# Mutations in a nanobody modeled against an oxidoreductase gamma subunit

The target was the gamma subunit of a bacterial 2-oxoacid:ferredoxin oxidoreductase. The site comprised two helices and neighboring strands and loops, offering aromatic side chains, exposed backbone and a basic patch.

Target sequence: MSNRVELRFSGVGGQGAILAGAILAEAAVYFDGKYALQSPTYTAQVRGGATKVDVIISSDPIIFPQTSEINFYLAFAQRAYDRFYGGNNPGNRFFRDMTEDAIVLVDSDLVTNFNDPPHRVIKLPILQLALKELGRTVFSNVLALGIVTGITKVVSDEAIVNAVKRRAPRGTEEMNLKALNIGFNFAKKYMEQKSIDPVTV

Starting nanobody (VHH): QVQLVESGGGLVQAGGSLRLSCAASGSIYRFLGLGWYRQAPGKQRELVATIFSDGKIIYADSVKGRFTISRDNAKNTVYLQMNSLKPEDTAVYYCRHLYKIGNNSRNYWGQGTQVTVSS

This is the structural model for those sequences.
Amino acid sequence: MSNRVELRFSGVGGQGAILAGAILAEAAVYFDGKYALQSPTYTAQVRGGATKVDVIISSDPIIFPQTSEINFYLAFAQRAYDRFYGGNNPGNRFFRDMTEDAIVLVDSDLVTNFNDPPHRVIKLPILQLALKELGRTVFSNVLALGIVTGITKVVSDEAIVNAVKRRAPRGTEEMNLKALNIGFNFAKKYMEQKSIDPVTV
Amino acid sequence: QVQLVESGGGLVQAGGSLRLSCAASGSIYRFLGLGWYRQAPGKQRELVATIFSDGKIIYADSVKGRFTISRDNAKNTVYLQMNSLKPEDTAVYYCRHLYKIGNNSRNYWGQGTQVTVSS
Repeated sequence: MSNRVELRFSGVGGQGAILAGAILAEAAVYFDGKYALQSPTYTAQVRGGATKVDVIISSDPIIFPQTSEINFYLAFAQRAYDRFYGGNNPGNRFFRDMTEDAIVLVDSDLVTNFNDPPHRVIKLPILQLALKELGRTVFSNVLALGIVTGITKVVSDEAIVNAVKRRAPRGTEEMNLKALNIGFNFAKKYMEQKSIDPVTV
Repeated sequence: QVQLVESGGGLVQAGGSLRLSCAASGSIYRFLGLGWYRQAPGKQRELVATIFSDGKIIYADSVKGRFTISRDNAKNTVYLQMNSLKPEDTAVYYCRHLYKIGNNSRNYWGQGTQVTVSS
């Protein structure tokens, strides 16, 4: 079992991918007794350009601070997916930074062209689910965090709950925690379906 | 190197109050979080309260409204005011300091102080 997990979250401006990475790193460091680094990257373009954050979480001190074997990738937008993972040009594909068993999570409404990725892709209309269940798309990054942590178990449930509480703007704690729980519930169902439906078929 | 000394524990009747103190020596000026955890016999250590360098405070749900964390910047001391104490609050209380060191962080823990709440 690896004591180091590497994650990449990506999107365009305003989708909260970088904030989601910060919350996850804080969950690890502030509340779970682990080590974490976050490394955001912006494109040198006008407003609305693709952004990403790489997050390393480890039970041991982090000596090599760059991602090299990413276990989980989240994309909120086609431009980000193309830029940071599976671009349209085969020579510019970046999925080689991923482990063989890496999982990809995308917003299925906003990422529709995949270019035959070699990893398992979970497709969920994350922004629309946040809108439907919570009334606002602004909660989609916390919803996605619930999915990511529920699948990877990279931090404890208590740690990510406390990190979300710490970051929630005044008056929004309850809705952010509801978003997180929706993500936890999806992750639980996903893992149960894997468990029920694998080798026997 | 950082040393943490807790004080203020003891025996108190239900409904009473105690004030815990944690004094730190060493390089404490660049903290990420200062707080209190507790561990009851046979249970895992759990968060009670943390105050962060940006002033945000997190309380465990079980102590909200009864416990107040505060910091005296001049004395490098963190306090936990515990009011309306219940038998369920009985535990060893640990002071915790979290610092950032380079690209990593480090926890320091006190030796713990016993709090016992009788019926």

All structures were modeled, so every effect on binding is a prediction rather than a measurement. Each mutant was built from, and compared with, the incumbent, the best design up to that point. Numbering is sequential along each chain, and residues belong to the nanobody unless assigned to the target.

## p.Leu32Trp/p.Asp54Gln/p.Asn103Val/p.Asn107Val

Leu32 (CDR1) rested on target Tyr30, and Asp54 (CDR2) formed a salt bridge with target Arg166. In CDR3, Asn103 and Asn107 grazed target Leu37 and Gly33, respectively. The mutant was expected to be a much weaker binder. It could not be placed reliably; added bulk at 32 and lost charge at 54 were both possible causes.

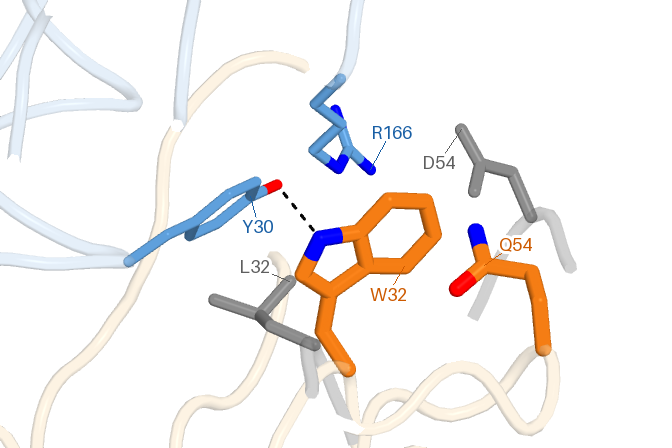
p.Leu32Trp/p.Asp54Gln with target Tyr30 and Arg166, showing old side chains in gray, new ones in orange and target residues in blue. Here and below, any dashes link polar atoms that lie close in one sampled model; the text follows the consensus of the predictions, so the two can differ.

## p.Asp54Trp/p.Lys56Tyr/p.Ile58Glu/p.Asn107Tyr

In CDR2, Asp54 paired with target Arg166, Lys56 brushed target Arg166 and Ala168, and Ile58 lay against target Lys165 and Arg166. Asn107 was peripheral. The predicted effect was strongly negative, with no dependable pose. Glutamate at 58 might have suited the basic patch, but salt-bridging and hydrophobic side chains were removed together.

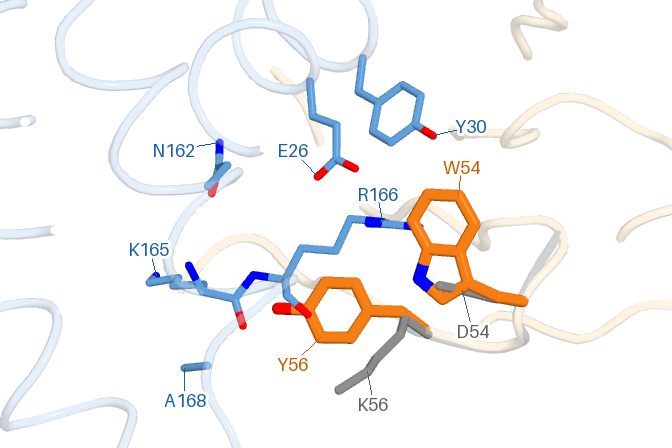
p.Asp54Trp/p.Lys56Tyr overlaid on the incumbent's pose, near target Lys165, Arg166 and Ala168.

## p.Leu32Trp/p.Ile58Thr/p.Leu98Tyr/p.Ser105Ala

Leu32 contacted target Tyr30, Ile58 the basic patch, and Leu98 (CDR3) target Val29 and Tyr30. Ser105 (CDR3) skimmed target Val29, Lys34 and Tyr35. A much weaker binder was expected, and its placement was uncertain. Two larger aromatics may have crowded target Tyr30.

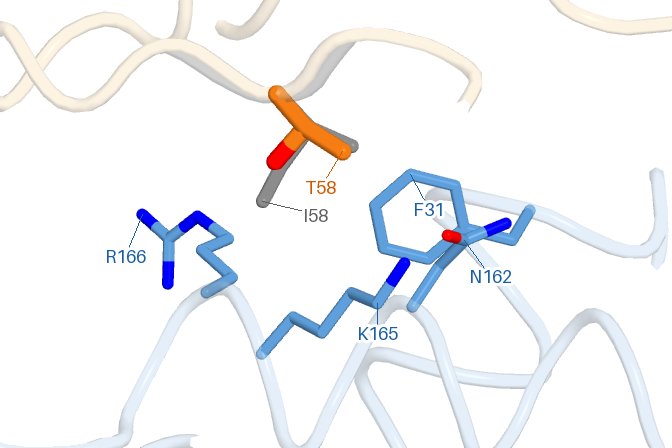
p.Ile58Thr overlaid on the incumbent's pose, near target Phe31, Lys165 and Arg166.

## p.Lys56Asp/p.Ser105Leu

Lys56 sat at the edge of target Arg166, and Ser105 at the edge of target Val29, Lys34 and Tyr35. Together the mutations had a large negative predicted effect. No reliable pose emerged, which such marginal original contacts did not explain.

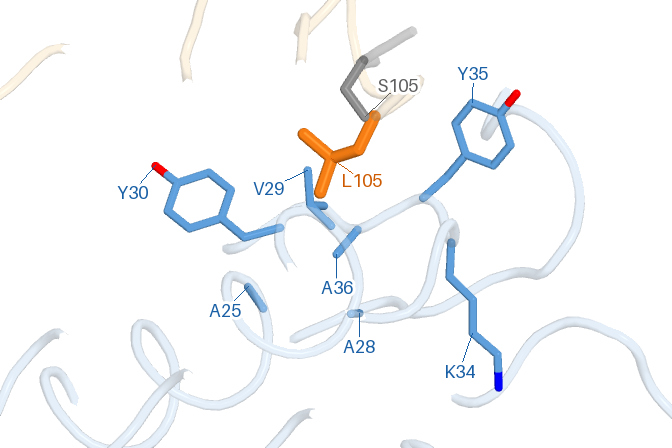
p.Ser105Leu overlaid on the incumbent's pose, near target Val29, Lys34 and Tyr35.

## p.Leu98Ala/p.Ser105Leu

Leu98 covered target Val29 and Tyr30, while Ser105 made only glancing contacts. This mutant was expected to be a weaker binder. In a shifted pose, Ala98 retained only target Tyr30, while Leu105 met target Ala25 and Val29 and formed a backbone hydrogen bond with target Ala36. Asn103 gained bonds to target Gln38, but Ile58 and Asp61 lost their hold on the basic patch, perhaps outweighing the gains in CDR3.

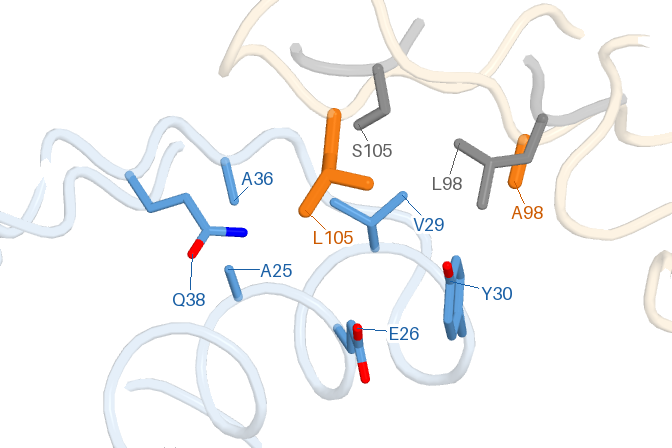
p.Leu98Ala/p.Ser105Leu near target Ala25, Val29, Tyr30 and Ala36, with the old binder overlaid on the new pose.

## p.Asp54Tyr/p.Ile58Tyr

Asp54 engaged target Arg166 by charge, and Ile58 by packing. The predicted effect was strongly negative, leaving the binding mode unresolved. Loss of the acid or crowding by two rings could have been responsible.

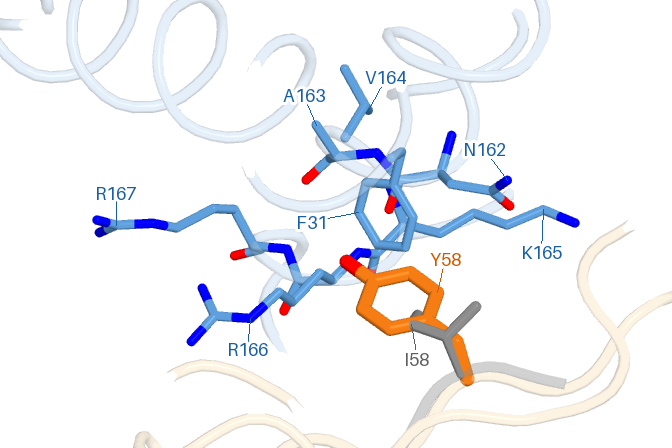
p.Ile58Tyr overlaid on the incumbent's pose, near target Phe31, Asn162, Lys165 and Arg166.

## p.Phe52Glu/p.Asp54Tyr/p.Asn103Tyr/p.Asn104Leu

Phe52 (CDR2) nestled against target Tyr30, Phe31 and Arg166, beside the Asp54 salt bridge. Asn103 grazed target Leu37; Asn104 (CDR3) contacted target Tyr35 and Pro61 and hydrogen-bonded to the backbone of target Ile62. The mutant was expected to be a far weaker binder and had no trustworthy pose. Among several possible causes, a carboxylate at 52 would poorly match two aromatic neighbors.

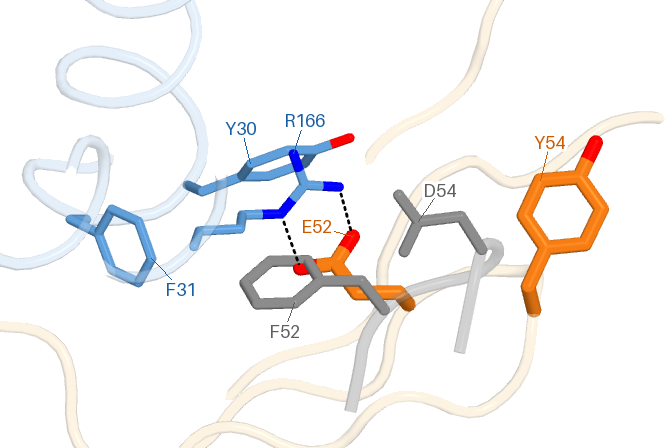
p.Phe52Glu/p.Asp54Tyr with target Tyr30, Phe31 and Arg166.

## p.Phe52Ile/p.Asp54Glu/p.Lys56Thr/p.Asn103Lys

Phe52 and Asp54 converged on target Arg166, whereas Lys56 and Asn103 made little contact. A large negative effect was predicted, without a settled pose. Keeping a hydrophobe at 52 and an acid at 54 did not suffice here, hinting that shape mattered too.

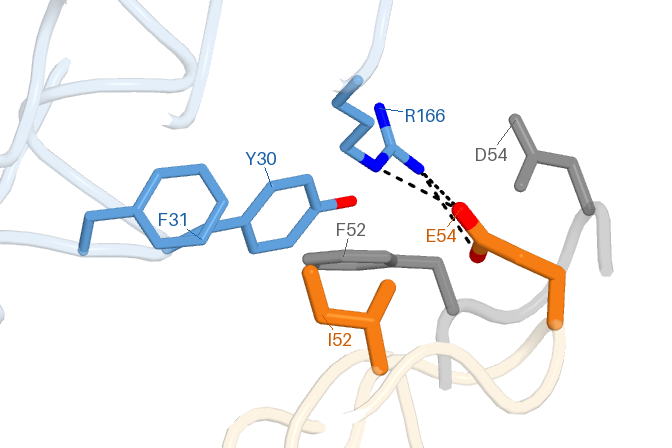
p.Phe52Ile/p.Asp54Glu with target Tyr30, Phe31 and Arg166.

## p.Phe52Trp/p.Arg96Lys

Phe52 lay against the target's aromatic pair, Tyr30 and Phe31, and Arg96 (CDR3) hydrogen-bonded to the backbone of target Tyr30. The result was expected to be a much weaker binder, with no reliable orientation. Tryptophan may have been too large, or lysine a poor substitute for arginine's planar array of donors.

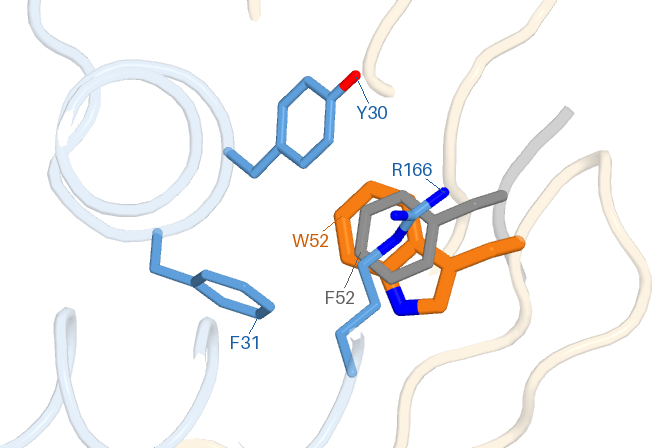
p.Phe52Trp with target Tyr30, Phe31 and Arg166.

## p.Ile58Tyr/p.Leu98Ala/p.Ile101Pro/p.Asn103Asp

Ile58 lay against target Lys165 and Arg166, and Leu98 against target Val29 and Tyr30. Ile101 (CDR3) lacked a steady contact, and Asn103 grazed target Leu37. The predicted effect was strongly positive, and this mutant became the incumbent.

The pose shifted. Tyr58 reached target Phe31, Asn162 and Arg166, and Pro101 settled on target Ala25, Glu26, Val29 and Tyr30. Ala98 only brushed target Val29, and Asp103 had no steady partner. Framework Tyr37 gained packing on target Phe31 and Asp32 and a hydrogen bond to the backbone of target Gly33. The Asp54 and Asp61 salt bridges and the Arg96 bond to target Tyr30 were lost.

Broader packing probably compensated, with proline perhaps stiffening CDR3. No single mutation could be credited, and Tyr58 and Ala98 had each appeared in mutants predicted to be weaker.

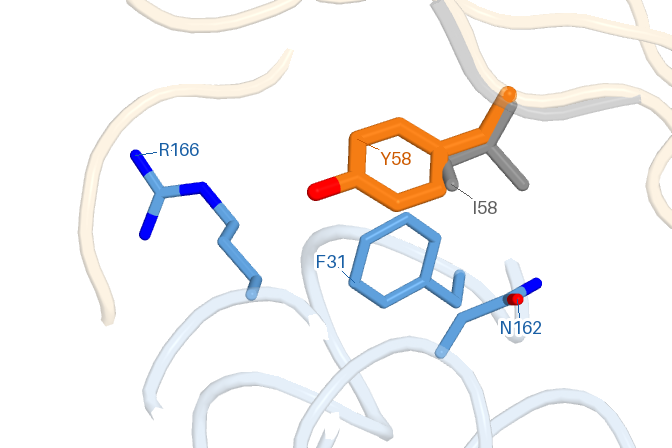
p.Ile58Tyr with target Phe31, Asn162 and Arg166, with the old binder overlaid on the new pose.

## p.Phe52Trp/p.Tyr99His/p.Lys100Arg/p.Pro101Ala

Phe52 contacted the aromatic pair, and Pro101 the helix spanning target Ala25 to Tyr30. Tyr99 and Lys100 (CDR3) skimmed target Tyr30. The mutant was expected to be a far weaker binder and could not be positioned with confidence. Enlarging the ring at 52 or losing proline's rigidity might have disrupted the fit.

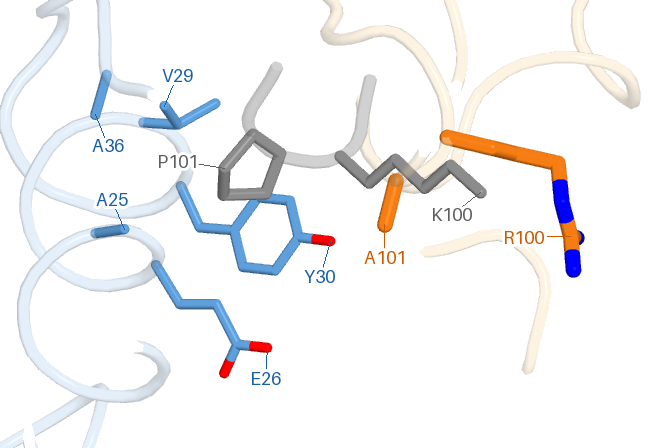
p.Lys100Arg/p.Pro101Ala overlaid on the incumbent's pose, near target Ala25, Glu26, Val29 and Tyr30.

## p.Phe52Tyr/p.Tyr58Phe

Both original rings touched target Phe31 and Arg166; Phe52 also met target Tyr30, and Tyr58 target Asn162. Moving a hydroxyl from one ring to the other had a large negative predicted effect. The pose became uncertain, suggesting that position 52 could not accommodate the group, that position 58 benefited from it, or both.

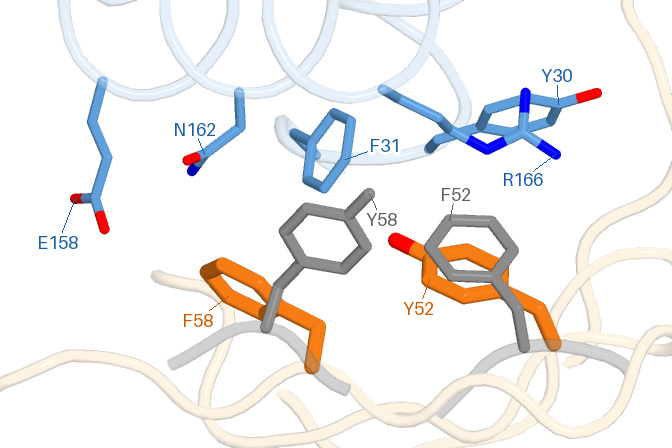
p.Phe52Tyr/p.Tyr58Phe with target Tyr30, Phe31, Asn162 and Arg166.

## p.Tyr59Val/p.Arg96Phe/p.Tyr99Leu/p.Asn104Phe

Tyr59 (CDR2) grazed target Glu158, and Tyr99 target Val29 and Tyr30. Arg96 hydrogen-bonded to the backbone of target Val29 and Lys34, and Asn104 to that of target Ile62. A much weaker binder was expected, and no credible pose was found. Phenylalanine side chains cannot donate such bonds, a plausible contributor.

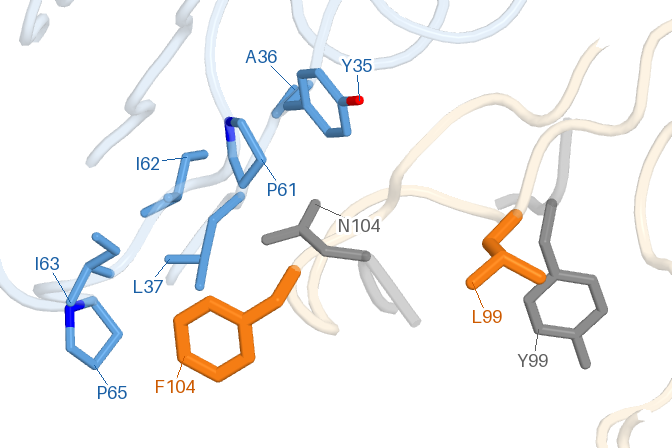
p.Tyr99Leu/p.Asn104Phe with target Tyr35, Pro61 and Ile62.

## p.Arg96Tyr/p.Pro101Leu

Arg96 held the backbone of target Val29 and Lys34, while Pro101 lay along the helix. The predicted effect was strongly negative. Tyr96 kept the bond to target Val29 but not Lys34, and Leu101 lacked proline's contact with target Tyr30. Ser105 gained bonds to target Ala36, but Tyr37 lost its packing on target Phe31, Asp32 and Gly33, suggesting a loosened interface center.

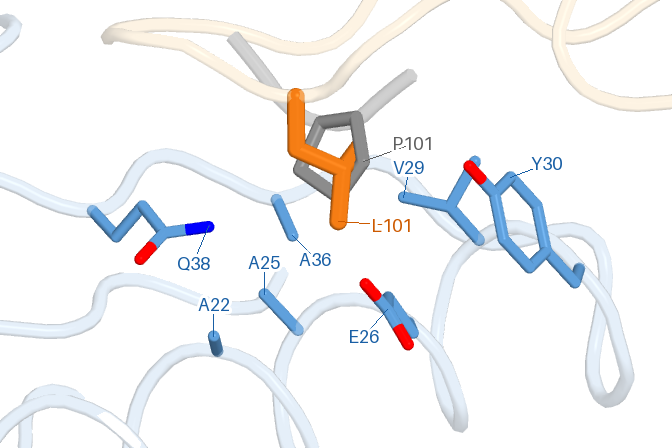
p.Pro101Leu with target Ala25, Glu26, Val29 and Tyr30.

## p.Pro101Glu/p.Asn104Leu

Pro101 contacted the helix, including target Glu26; Asn104 touched target Tyr35 and bonded to target Ile62. This mutant was expected to be a much weaker binder. The pose shifted, leaving Glu101 without steady contact, possibly through repulsion from target Glu26. Leu104 exchanged the hydrogen bond for packing on target Leu37, Ile62 and Pro65. Asp103 reached target Leu37 and Gln38, but Tyr37, Thr50 and Arg96 each lost packing.

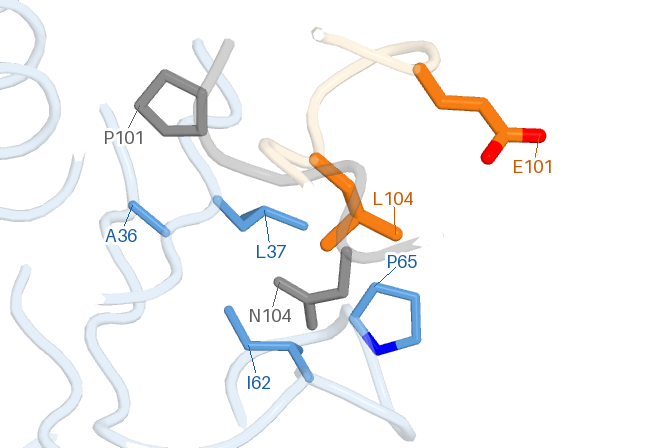
p.Pro101Glu/p.Asn104Leu near target Leu37, Ile62 and Pro65, with the old binder overlaid on the new pose.

## p.Gly33Ala/p.Lys56Asp

Neither Gly33 (CDR1) nor Lys56 steadily contacted the target. The predicted effect was positive, and both mutations were retained. Ala33 met target Tyr30, Asp56 formed a salt bridge with target Arg166, and Asp54 regained its own. Thr50 traded packing on target Phe31 for a hydrogen bond to the backbone of target Tyr30, and Asn104 left target Tyr35.

The added methyl and better charge matching may both have helped. Asp56 had fared badly alongside Leu105 in the starting design, so any benefit likely depended on context.

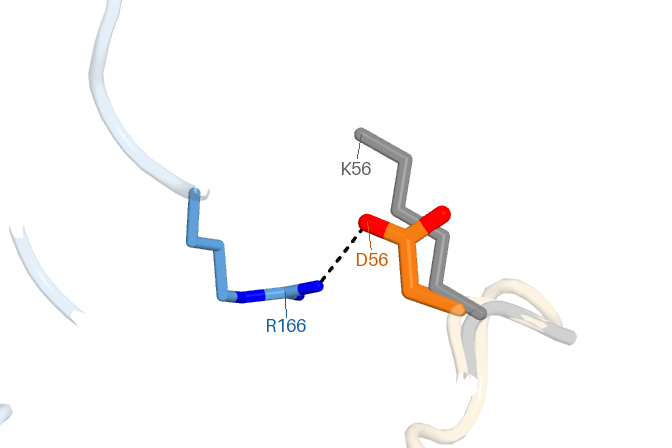
p.Lys56Asp with target Arg166.

## The final design and what the predictions favored

The last mutant was the best overall. It carried p.Gly33Ala/p.Lys56Asp/p.Ile58Tyr/p.Leu98Ala/p.Ile101Pro/p.Asn103Asp, had a confidently modeled interface, and was expected to be a much stronger binder than the starting nanobody.

Final sequence: QVQLVESGGGLVQAGGSLRLSCAASGSIYRFLALGWYRQAPGKQRELVATIFSDGDIYYADSVKGRFTISRDNAKNTVYLQMNSLKPEDTAVYYCRHAYKPGDNSRNYWGQGTQVTVSS

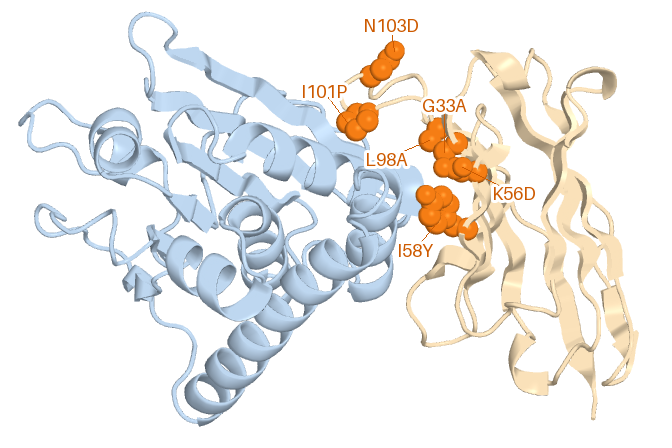
The final complex, with the target in pale blue, the binder in pale orange and side chains differing from the start as orange spheres.

The predictions favored close nonpolar packing around target Tyr30 and Phe31, supplied by Leu32, a small Ala33, Tyr37, Leu47, Phe52 and Tyr58. Target Arg166 was best served by those last two rings together with aspartates at 54 and 56. Compact, rigid Pro101 suited the helix face at target Ala25, Glu26 and Val29. Exposed target backbone called for hydrogen-bonding side chains: Tyr37, Thr50 and Arg96 along target Val29 to Lys34, and Asn104 at target Ile62.

The predictions disfavored tryptophan at 32, leucine at 105, and every tested replacement of Phe52, Asp54, Arg96, Pro101 or Asn104, even conservative ones. Extra CDR3 contacts did not pay when packing at the center or on the basic patch was lost. Since mutations were always combined, these preferences were inferences about sets of residues rather than isolated effects.